Substitutions in a minibinder against a Bdellovibrionales sigma-70 domain protein

The target was the RNA polymerase sigma factor 70 region 4 type 2 domain-containing protein from Bdellovibrionales.

Target sequence: MDDSIIRSCLLFFLVTLDDENRVYSCCESALSSARKAQHKKELPRLQPLVVEEATKVFYDSPRKTFGARRPLGLTSLPSEELRSDLKKLSQKVSKEQFVSFVWNEISRMPLSDIAEGLKVSEGTVEYRTQEVLKAWAQE

Starting binder sequence: MIEEAREAIEYLKKYGSISEETKKLFEEMEIYAKNSSPEVQEIFDLIAFLYEVLDYLKKNNLPISKESIEELIEDFEELIELLEEEEES

The two are predicted to dock like this:
């Protein structure tokens, strides 16, 4: 298995989830579900299934009654400053825009795999990404 | 292969995580799996995939959840059940 896929999935949850305690188990669950789906559907690429399964996990995540506290310390992944900036950014754009941006710019998932996994066109993924980048530039 | 899977389960329960002992047993099972039925190969591939995810986390000093270890154990138990069914036929 390609370590880049694991890293992409991990980065997605590190940026999108408020509860760092869930990041690693969500990543394992999404990857496992994607691999099972790949066998069942006999699909050649795992990546669109990872996008699909991880995005479902994110959308199904329970909301917190209180806002997230400061991020927990992470060893080798995006800095706390970057994660804080991205959290603020997520509040200024739609969930769908933020999801596309994170897969495209943070996780560096190939555009075609993102589009296939989210069931939208590549143009839609690019549009959503550009809208997030515009919002980020205004800060 | 059944014996190795049972030993892997024991180490997973004992340590609550993956270990060098489980890695060694996994490598032994991989050799057997190549000559197994398609159904065994598929279950073993899913186990191998989960193991690689957990190994990645461990190598990067990231936490491995109890739930993920329990899932790995359950998958090994499913593998054992399948292997026992095939021996009966």
């Amino acid at each position: 298995m390609d370590d880049s896929i694991i890293r992409s999935c991990l980065l997605f949850f590190l940026v999108t989830l408020d509860d760092e305690n869930r990041v690693y188990s969500c990543c394992e669950s999404a990857l496992s579900s994607a691999r099972k789906a790949q066998h069942k559907k006999e699909l050649p690429r795992l990546q669109p299934l990872v996008v699909e399964e991880a995005t479902k996990v994110f959308y199904d995540s329970p909301r917190k009654t209180f806002g997230a506290r400061r991020p927990l310390g992470l060893t080798s992944l995006p800095s706390e400053e970057l994660r804080s900036d991205l959290k603020k950014l997520s509040q200024k754009v739609s969930k769908e825009q933020f999801v596309s941006f994170v897969w495209n710019e943070i996780s560096r998932m190939p555009l075609s795999d993102i589009a296939e996994g989210l069931k939208v066109s590549e143009g839609t993924v690019e549009y959503r990404t550009q809208e997030v980048l515009k919002a980020w530039a205004q800060e | 292969m059944i014996e190795e899977a049972r030993e892997a389960i024991e180490y997973l329960k004992k340590y609550g995580s993956i270990s060098e002992e489980t890695k060694k047993l996994f490598e032994e099972m991989e050799i057997y799996a190549k000559n197994s039925s398609p159904e065994v190969q598929e279950i073993f591939d899913l186990i191998a995939f989960l193991y690689e995810v957990l190994d990645y986390l461990k190598k990067n000093n990231l936490p491995i959840s109890k739930e993920s270890i329990e899932e790995l154990i359950e998958d090994f138990e499913e593998l054992i059940e399948l292997l026992e069914e095939e021996e009966e036929s």

All structures were computed, and every statement about binding is a prediction from a modeled interface, not a measurement.

The first variant, Glu42Arg/Tyr56Asp, had much weaker predicted binding than the starting design. In the binder's third helix, Glu42 had rested against target His39, and Tyr56 against target Asp3 and Ile6. The variant could not be placed reliably. Exchanging an aromatic ring for a negative charge beside Asp3 was a plausible cause, although Arg42 may have contributed.

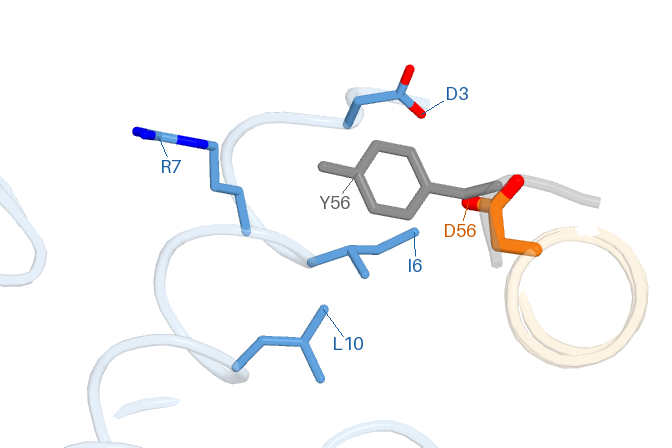
Tyr56Asp near target Asp3, Ile6 and Arg7, with the old side chain gray, the new one orange and target residues blue. The close-ups each come from a single predicted structure, whose polar contacts are dashed; the text follows the consensus of the predictions, so the two can differ.

Glu52Ser/Tyr56Lys also came out far behind the start in the prediction, with no dependable binding mode. Binder Glu52 had hydrogen-bonded to the backbone of target Met1, which serine may have been too short to reach. Lysine probably covered target Ile6 less well than the flat tyrosine ring.

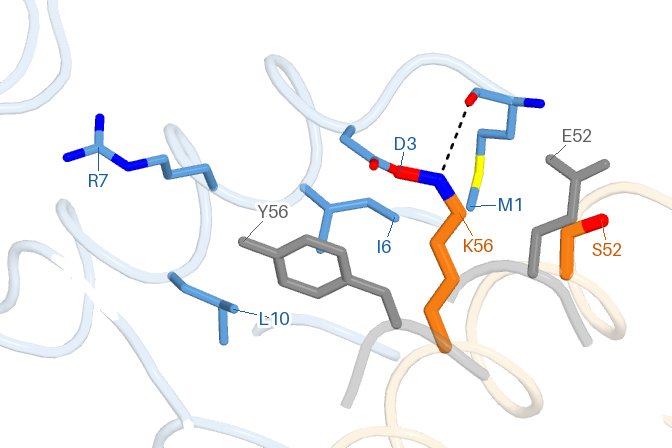
Glu52Ser/Tyr56Lys beside target Met1, Asp3, Ile6 and Arg7.

Glu4Leu/Ser68Gly made predicted binding much stronger, and both substitutions were carried forward. Binder position 4, in the first helix, had no persistent target contact before or after. In the fourth helix, Ser68 had hydrogen-bonded to target Glu28, whereas glycine only grazed it. Removing the side chain may have let the neighboring binder loop settle against Glu28, or leucine may have stabilized the first helix, but neither substitution was tested alone.

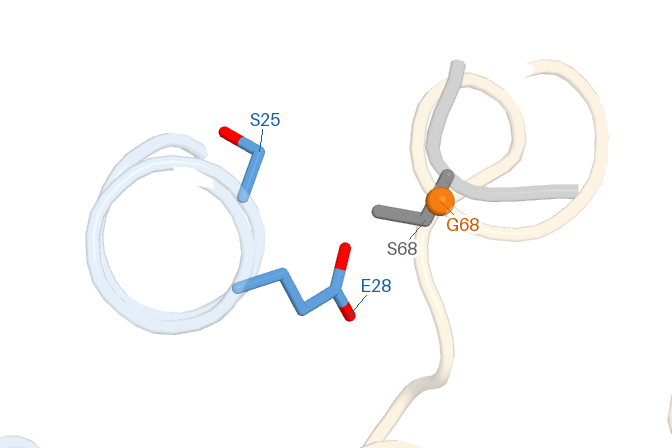
Ser68Gly with target Ser25 and Glu28.

Leu46Ile/Leu62Lys left predicted binding essentially unchanged from this new best design and was not retained. Binder Leu46 had contacted target Arg35, Lys36 and His39, and isoleucine kept Lys36 and His39. At loop position 62, lysine stayed against target Tyr24 but lost target Leu74. Binder Asp75 gained a salt bridge to target Lys36, so gains and losses may have canceled.

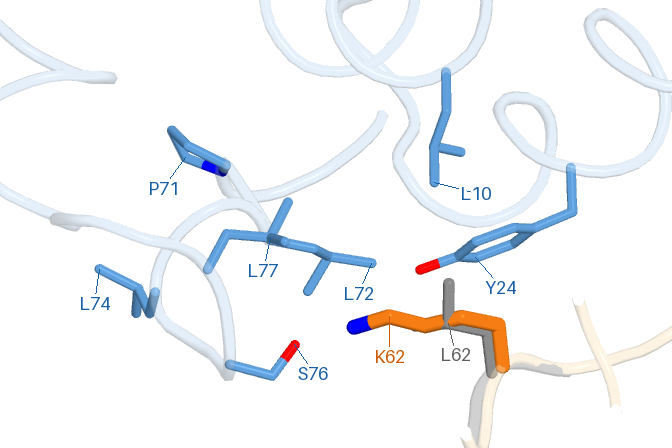
Leu62Lys among target Leu10, Tyr24 and Leu74.

Predicted binding was greatly reduced by Tyr56Thr/Asn60Gln. Binder Tyr56 had spanned target Asp3, Ile6 and Arg7, while threonine reached only Ile6. Binder Asn60 had made no lasting contact, and glutamine merely brushed target Gly73. The shrunken footprint at position 56 seemed the likelier cause, consistent with the earlier replacements of that ring.

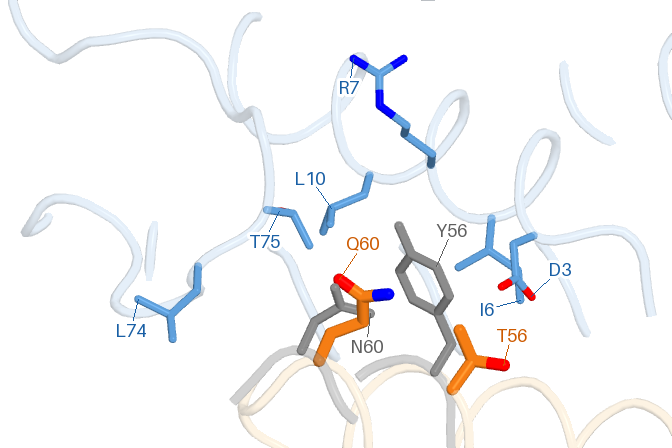
Tyr56Thr/Asn60Gln near target Asp3, Ile6, Arg7 and Leu74.

The loop variant Ile64Gln/Ser65Ile fell far behind in the prediction. Binder Ser65 had lain against target Ser25 and hydrogen-bonded to target Glu28 through both backbone and side chain. Isoleucine touched target Tyr24, Ser25 and Glu28 without those bonds, and Gln64 lost the faint Glu28 contact of Ile64. Binder Leu50 replaced Leu54 and Leu57 against Glu28, and binder Glu71 came close to it. The target carboxylate thus appeared to trade hydrogen-bond donors for a repelling charge.

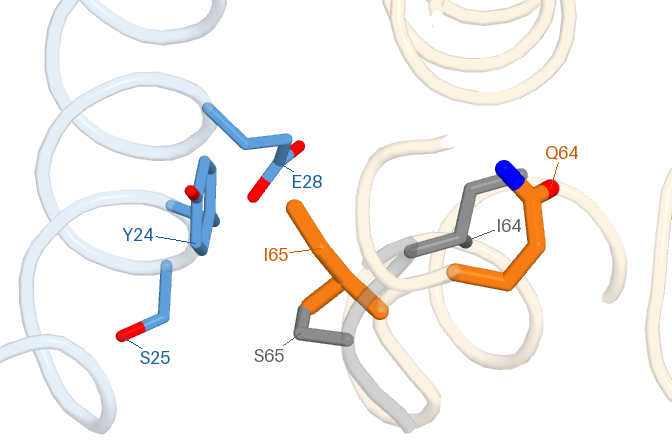
Ile64Gln/Ser65Ile with target Tyr24, Ser25 and Glu28.

With Glu52Ala/Leu54Ala, predicted binding was much weaker. Ala52 still touched target Met1, but Ala54 lost the leucine's contact with target Glu28. The binder shifted, and Glu28 also lost its packing with binder Val53 and its bond to the Ser65 backbone. The bulk of Leu54 may therefore have helped hold this region in register.

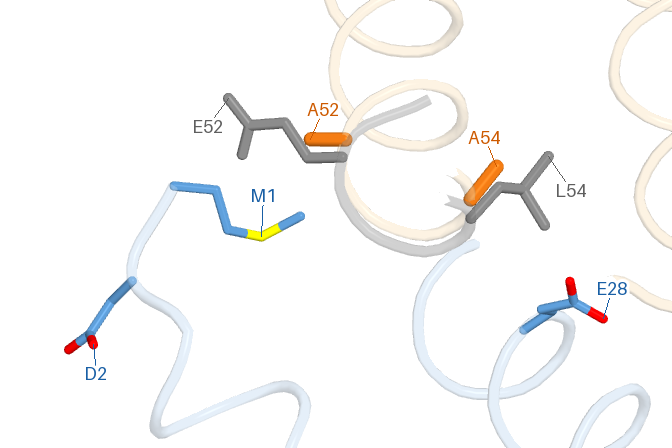
Glu52Ala/Leu54Ala beside target Met1, Asp2 and Glu28.

Phe49Leu/Ile64Tyr sharply reduced predicted binding and left the binder's placement uncertain. Binder Phe49 had nestled against target Leu31, Arg35 and Leu46, a surface suited to a broad hydrophobic ring. Leucine may have underfilled it, while tyrosine may have crowded the loop where Ile64 had skimmed target Glu28.

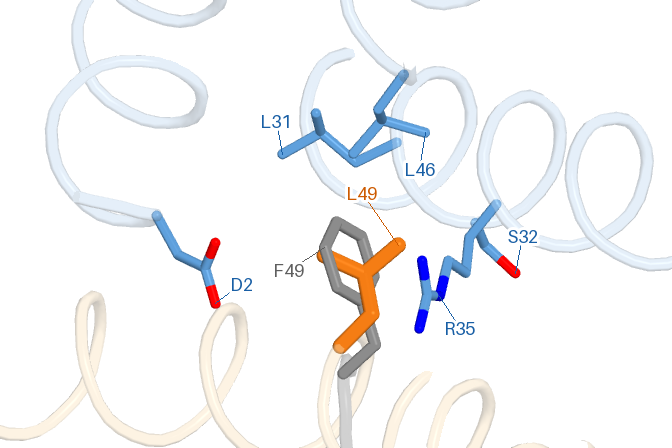
Phe49Leu among target Leu31, Arg35 and Leu46.

Val53Gln/Leu62Phe came out far behind in the prediction and yielded no reliable complex. Binder Val53 had sat among target Ile6, Glu28 and Leu31, where a longer, polar side chain would probably fit poorly. Phenylalanine also added bulk where binder Leu62 had met target Tyr24 and Leu74.

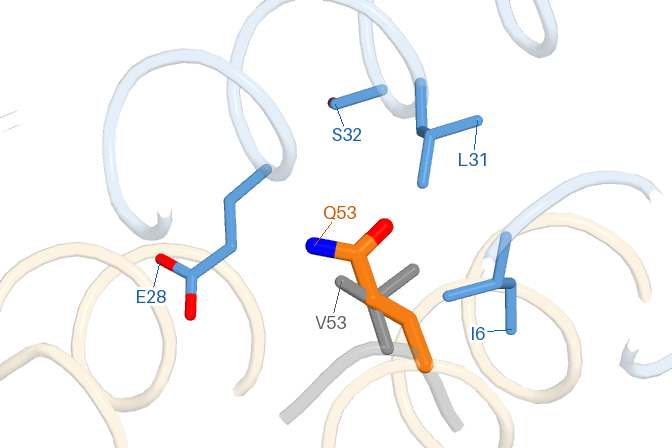
Val53Gln with target Ile6, Glu28 and Leu31.

For Asp45Lys/Ser65Gly, predicted binding was again much weaker, and the binder found no definite position. Binder Asp45 had formed a salt bridge with target Arg35 and a hydrogen bond with target His39, so lysine presumably turned attraction into repulsion. Glycine simultaneously removed the Ser65 hydroxyl that had bonded to target Glu28.

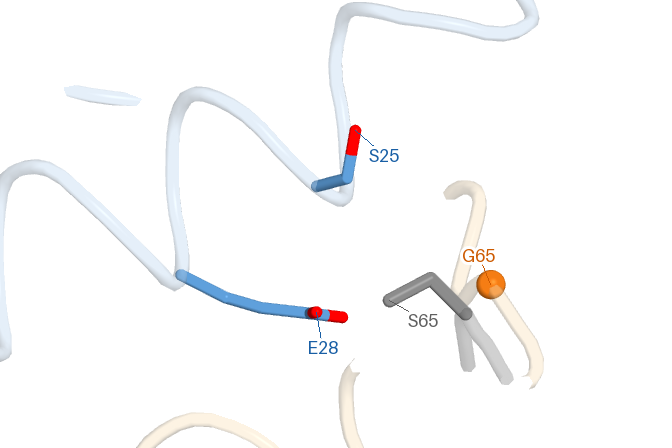
Ser65Gly near target Ser25 and Glu28, with the variant laid onto the earlier design's pose.

Val53Ala/Leu57Ile greatly reduced predicted binding, and the modeled arrangement was unreliable. Alanine offered less to fill the space among target Ile6, Glu28 and Leu31, and isoleucine moved the branch point where binder Leu57 had met target Tyr24 and Glu28. Both residues remained hydrophobic, suggesting that size or shape mattered too.

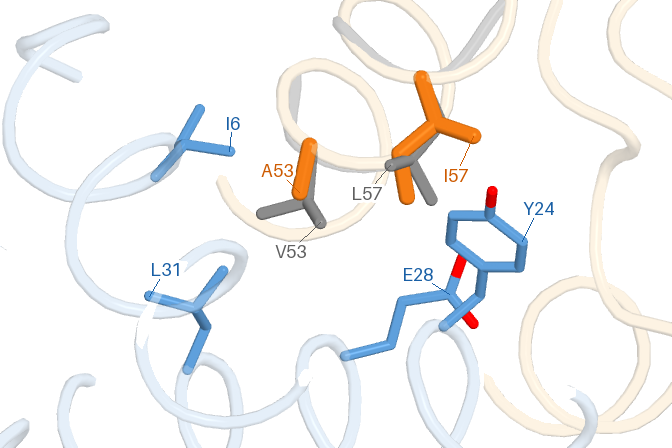
Val53Ala/Leu57Ile beside target Ile6, Tyr24, Glu28 and Leu31.

Leu54Arg/Glu71Asp finished far behind the best design so far in the prediction. Arg54 formed a salt bridge with target Glu28, which leucine had simply leaned against, but the shorter Asp71 lost the hydrogen bond to target Ser32. Although binder Leu50 gained contact with Ser32, binder Leu46, Val53 and Ser65 stopped packing against target His39, Glu28 and Ser25, respectively. The new charge pair apparently could not repay these losses.

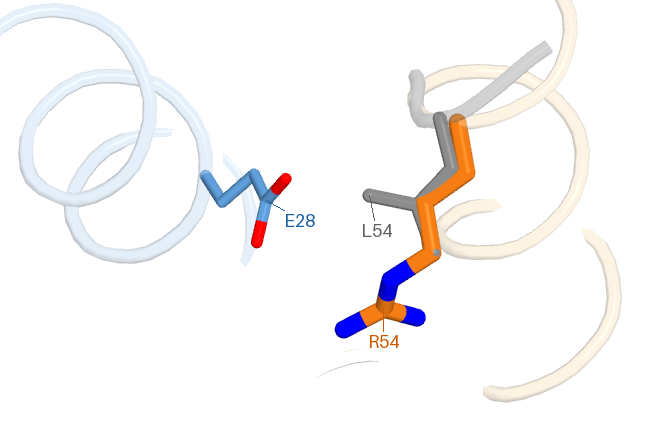
Leu54Arg with target Glu28.

Val53Ile/Tyr56Lys gave much weaker predicted binding and no trustworthy placement. The ring that had covered target Asp3, Ile6 and Arg7 was again missing, which could have sufficed. Whether isoleucine also overfilled the valine's site beside target Leu31 remained unresolved.

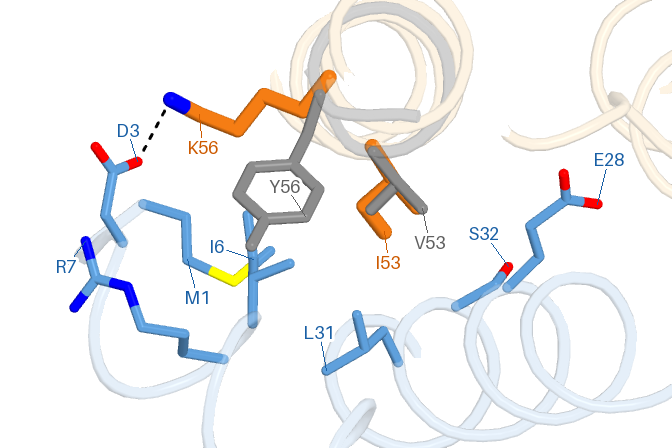
Val53Ile/Tyr56Lys near target Asp3, Ile6, Arg7 and Leu31.

Predicted binding dropped steeply with Leu62Ile/Ile64Arg. Binder Leu62 had contacted target Tyr24 and Leu74, and Ile64 had lain at the edge of target Glu28. Altered branching or the added charge may have disturbed the loop, but the complex was too uncertain to show how.

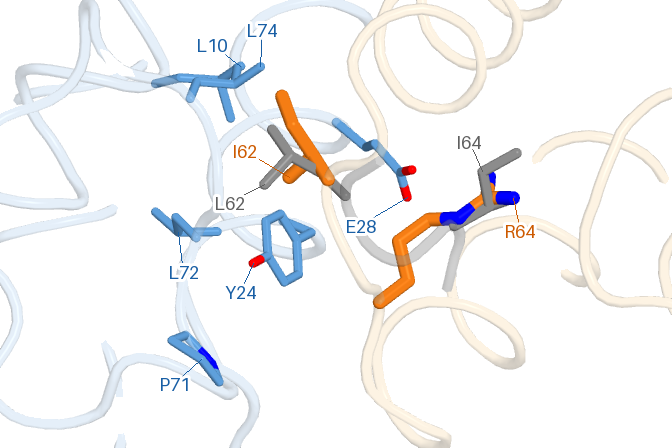
Leu62Ile/Ile64Arg among target Tyr24, Glu28 and Leu74.

Phe49Arg/Leu54Arg came out far behind in the prediction. Binder Phe49 had engaged target Leu31, Arg35 and Leu46, and Leu54 had touched target Glu28. The variant docked differently, with Arg49 against target Ala137 and Arg54 in a salt bridge with target Glu105. Charging this hydrophobic face probably made it incompatible with the original site.

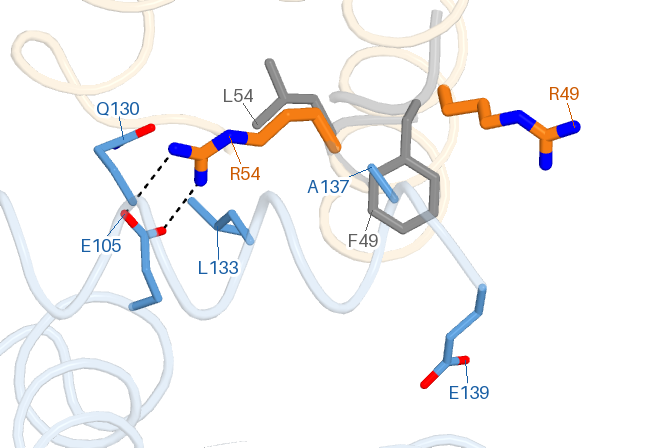
Phe49Arg/Leu54Arg near target Glu105 and Ala137, with the old binder laid onto the new pose.

Asn60Phe/Leu62Arg made predicted binding much weaker. Unlike the asparagine, Phe60 reached target Leu10, Tyr24 and Leu77 and made a backbone hydrogen bond to Tyr24, while binder Leu57 gained target Leu10 and Cys27. However, Arg62 lost the leucine's contacts, binder Pro63 left Tyr24, and binder Ser65 lost its backbone bond to target Glu28. Disturbing the loop seemed to cost more than the added packing supplied.

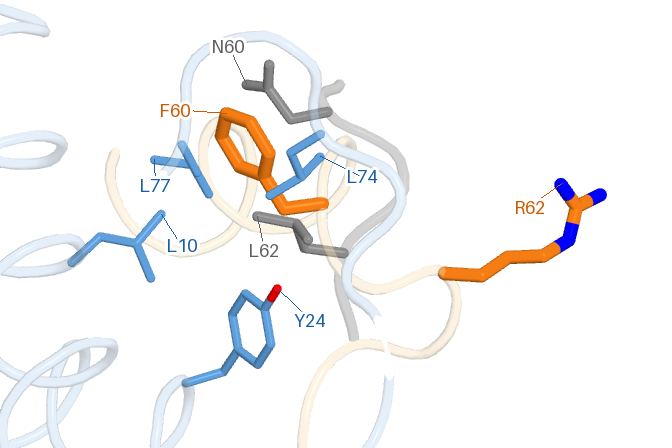
Asn60Phe/Leu62Arg with target Leu10, Tyr24, Leu74 and Leu77, with the old binder laid onto the new pose.

Leu46Ile/Ile64Val improved predicted binding and became the best design so far. As before, Ile46 kept target Lys36 and His39 while releasing Arg35, and binder Asp75 gained a salt bridge to Lys36. Val64, like isoleucine, only brushed target Glu28. The salt bridge arose both times Ile46 was introduced and may have helped, but the improvement could not be assigned to either substitution alone.

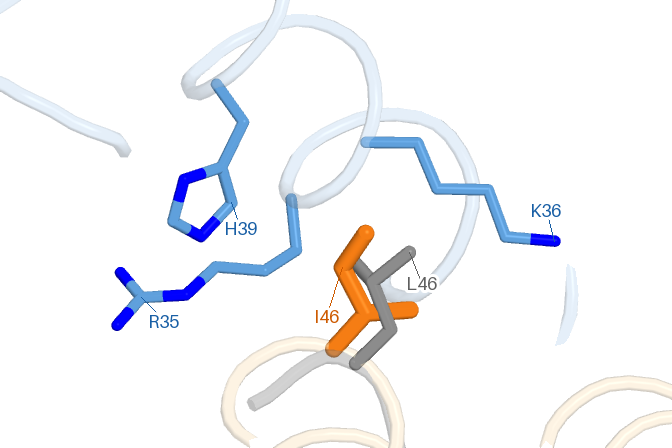
Leu46Ile beside target Arg35, Lys36 and His39.

On that background, Tyr51Phe/Leu62Lys greatly reduced predicted binding. Binder position 51 had no sustained target contact with either ring, and position 62 stayed against target Tyr24, so the contacts did not explain the loss. Because Leu62Lys had earlier appeared in a neutral variant, the missing Tyr51 hydroxyl or the different background may have mattered.

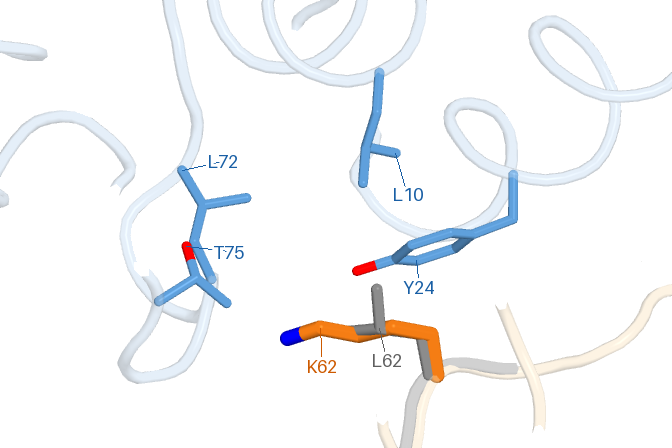
Leu62Lys near target Leu10, Tyr24 and Leu72.

Predicted binding was about the same with Glu42Lys/Leu57Met, which was not kept. Lys42 rested against target His39 as glutamate had, suggesting that charge mattered little there. Met57 retained target Tyr24 and exchanged target Glu28 for Cys27, while binder Glu67 gained contact with target Ser25.

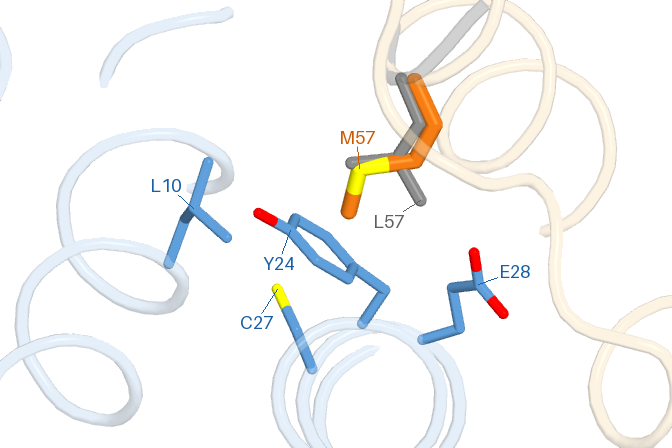
Leu57Met with target Tyr24, Cys27 and Glu28.

The best design overall carried Glu4Leu/Leu46Ile/Ile64Val/Ser68Gly. Its interface was modeled with confidence, and its predicted binding was much stronger than that of the start.

Final binder sequence: MIELAREAIEYLKKYGSISEETKKLFEEMEIYAKNSSPEVQEIFDIIAFLYEVLDYLKKNNLPVSKEGIEELIEDFEELIELLEEEEES

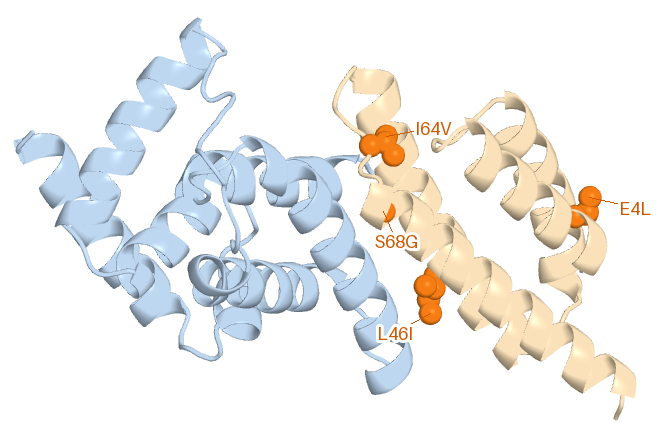
The final complex, with the target pale blue, the binder pale orange and side chains that differ from the start as orange spheres.

Because substitutions were made in pairs, preferences at single positions remained inferences. The predictions favored a closely fitted hydrophobic face on the binder's third helix: aromatic Phe49 against target Leu31, Arg35 and Leu46, compact Val53 between target Ile6 and Leu31, and aromatic Tyr56 over target Asp3 and Ile6. Target Glu28 was best served by packing from binder Val53, Leu54 and Leu57 and hydrogen bonds from Ser65, with glycine nearby at 68. Binder Leu62 and Pro63 held the loop against target Tyr24. Acidic binder residues suited the target's basic edge, with Asp45 facing Arg35 and both Glu71 and Asp75 facing Lys36, which binder Ile46 also touched.

The predictions tolerated lysine at binder position 42 together with methionine at 57. They disfavored variants that removed the ring at 49 or 56, resized Val53, replaced Leu54, reversed the charge of Asp45 or broke the Ser65 hydrogen bonds, even when a new salt bridge or extra hydrophobic contact appeared in exchange.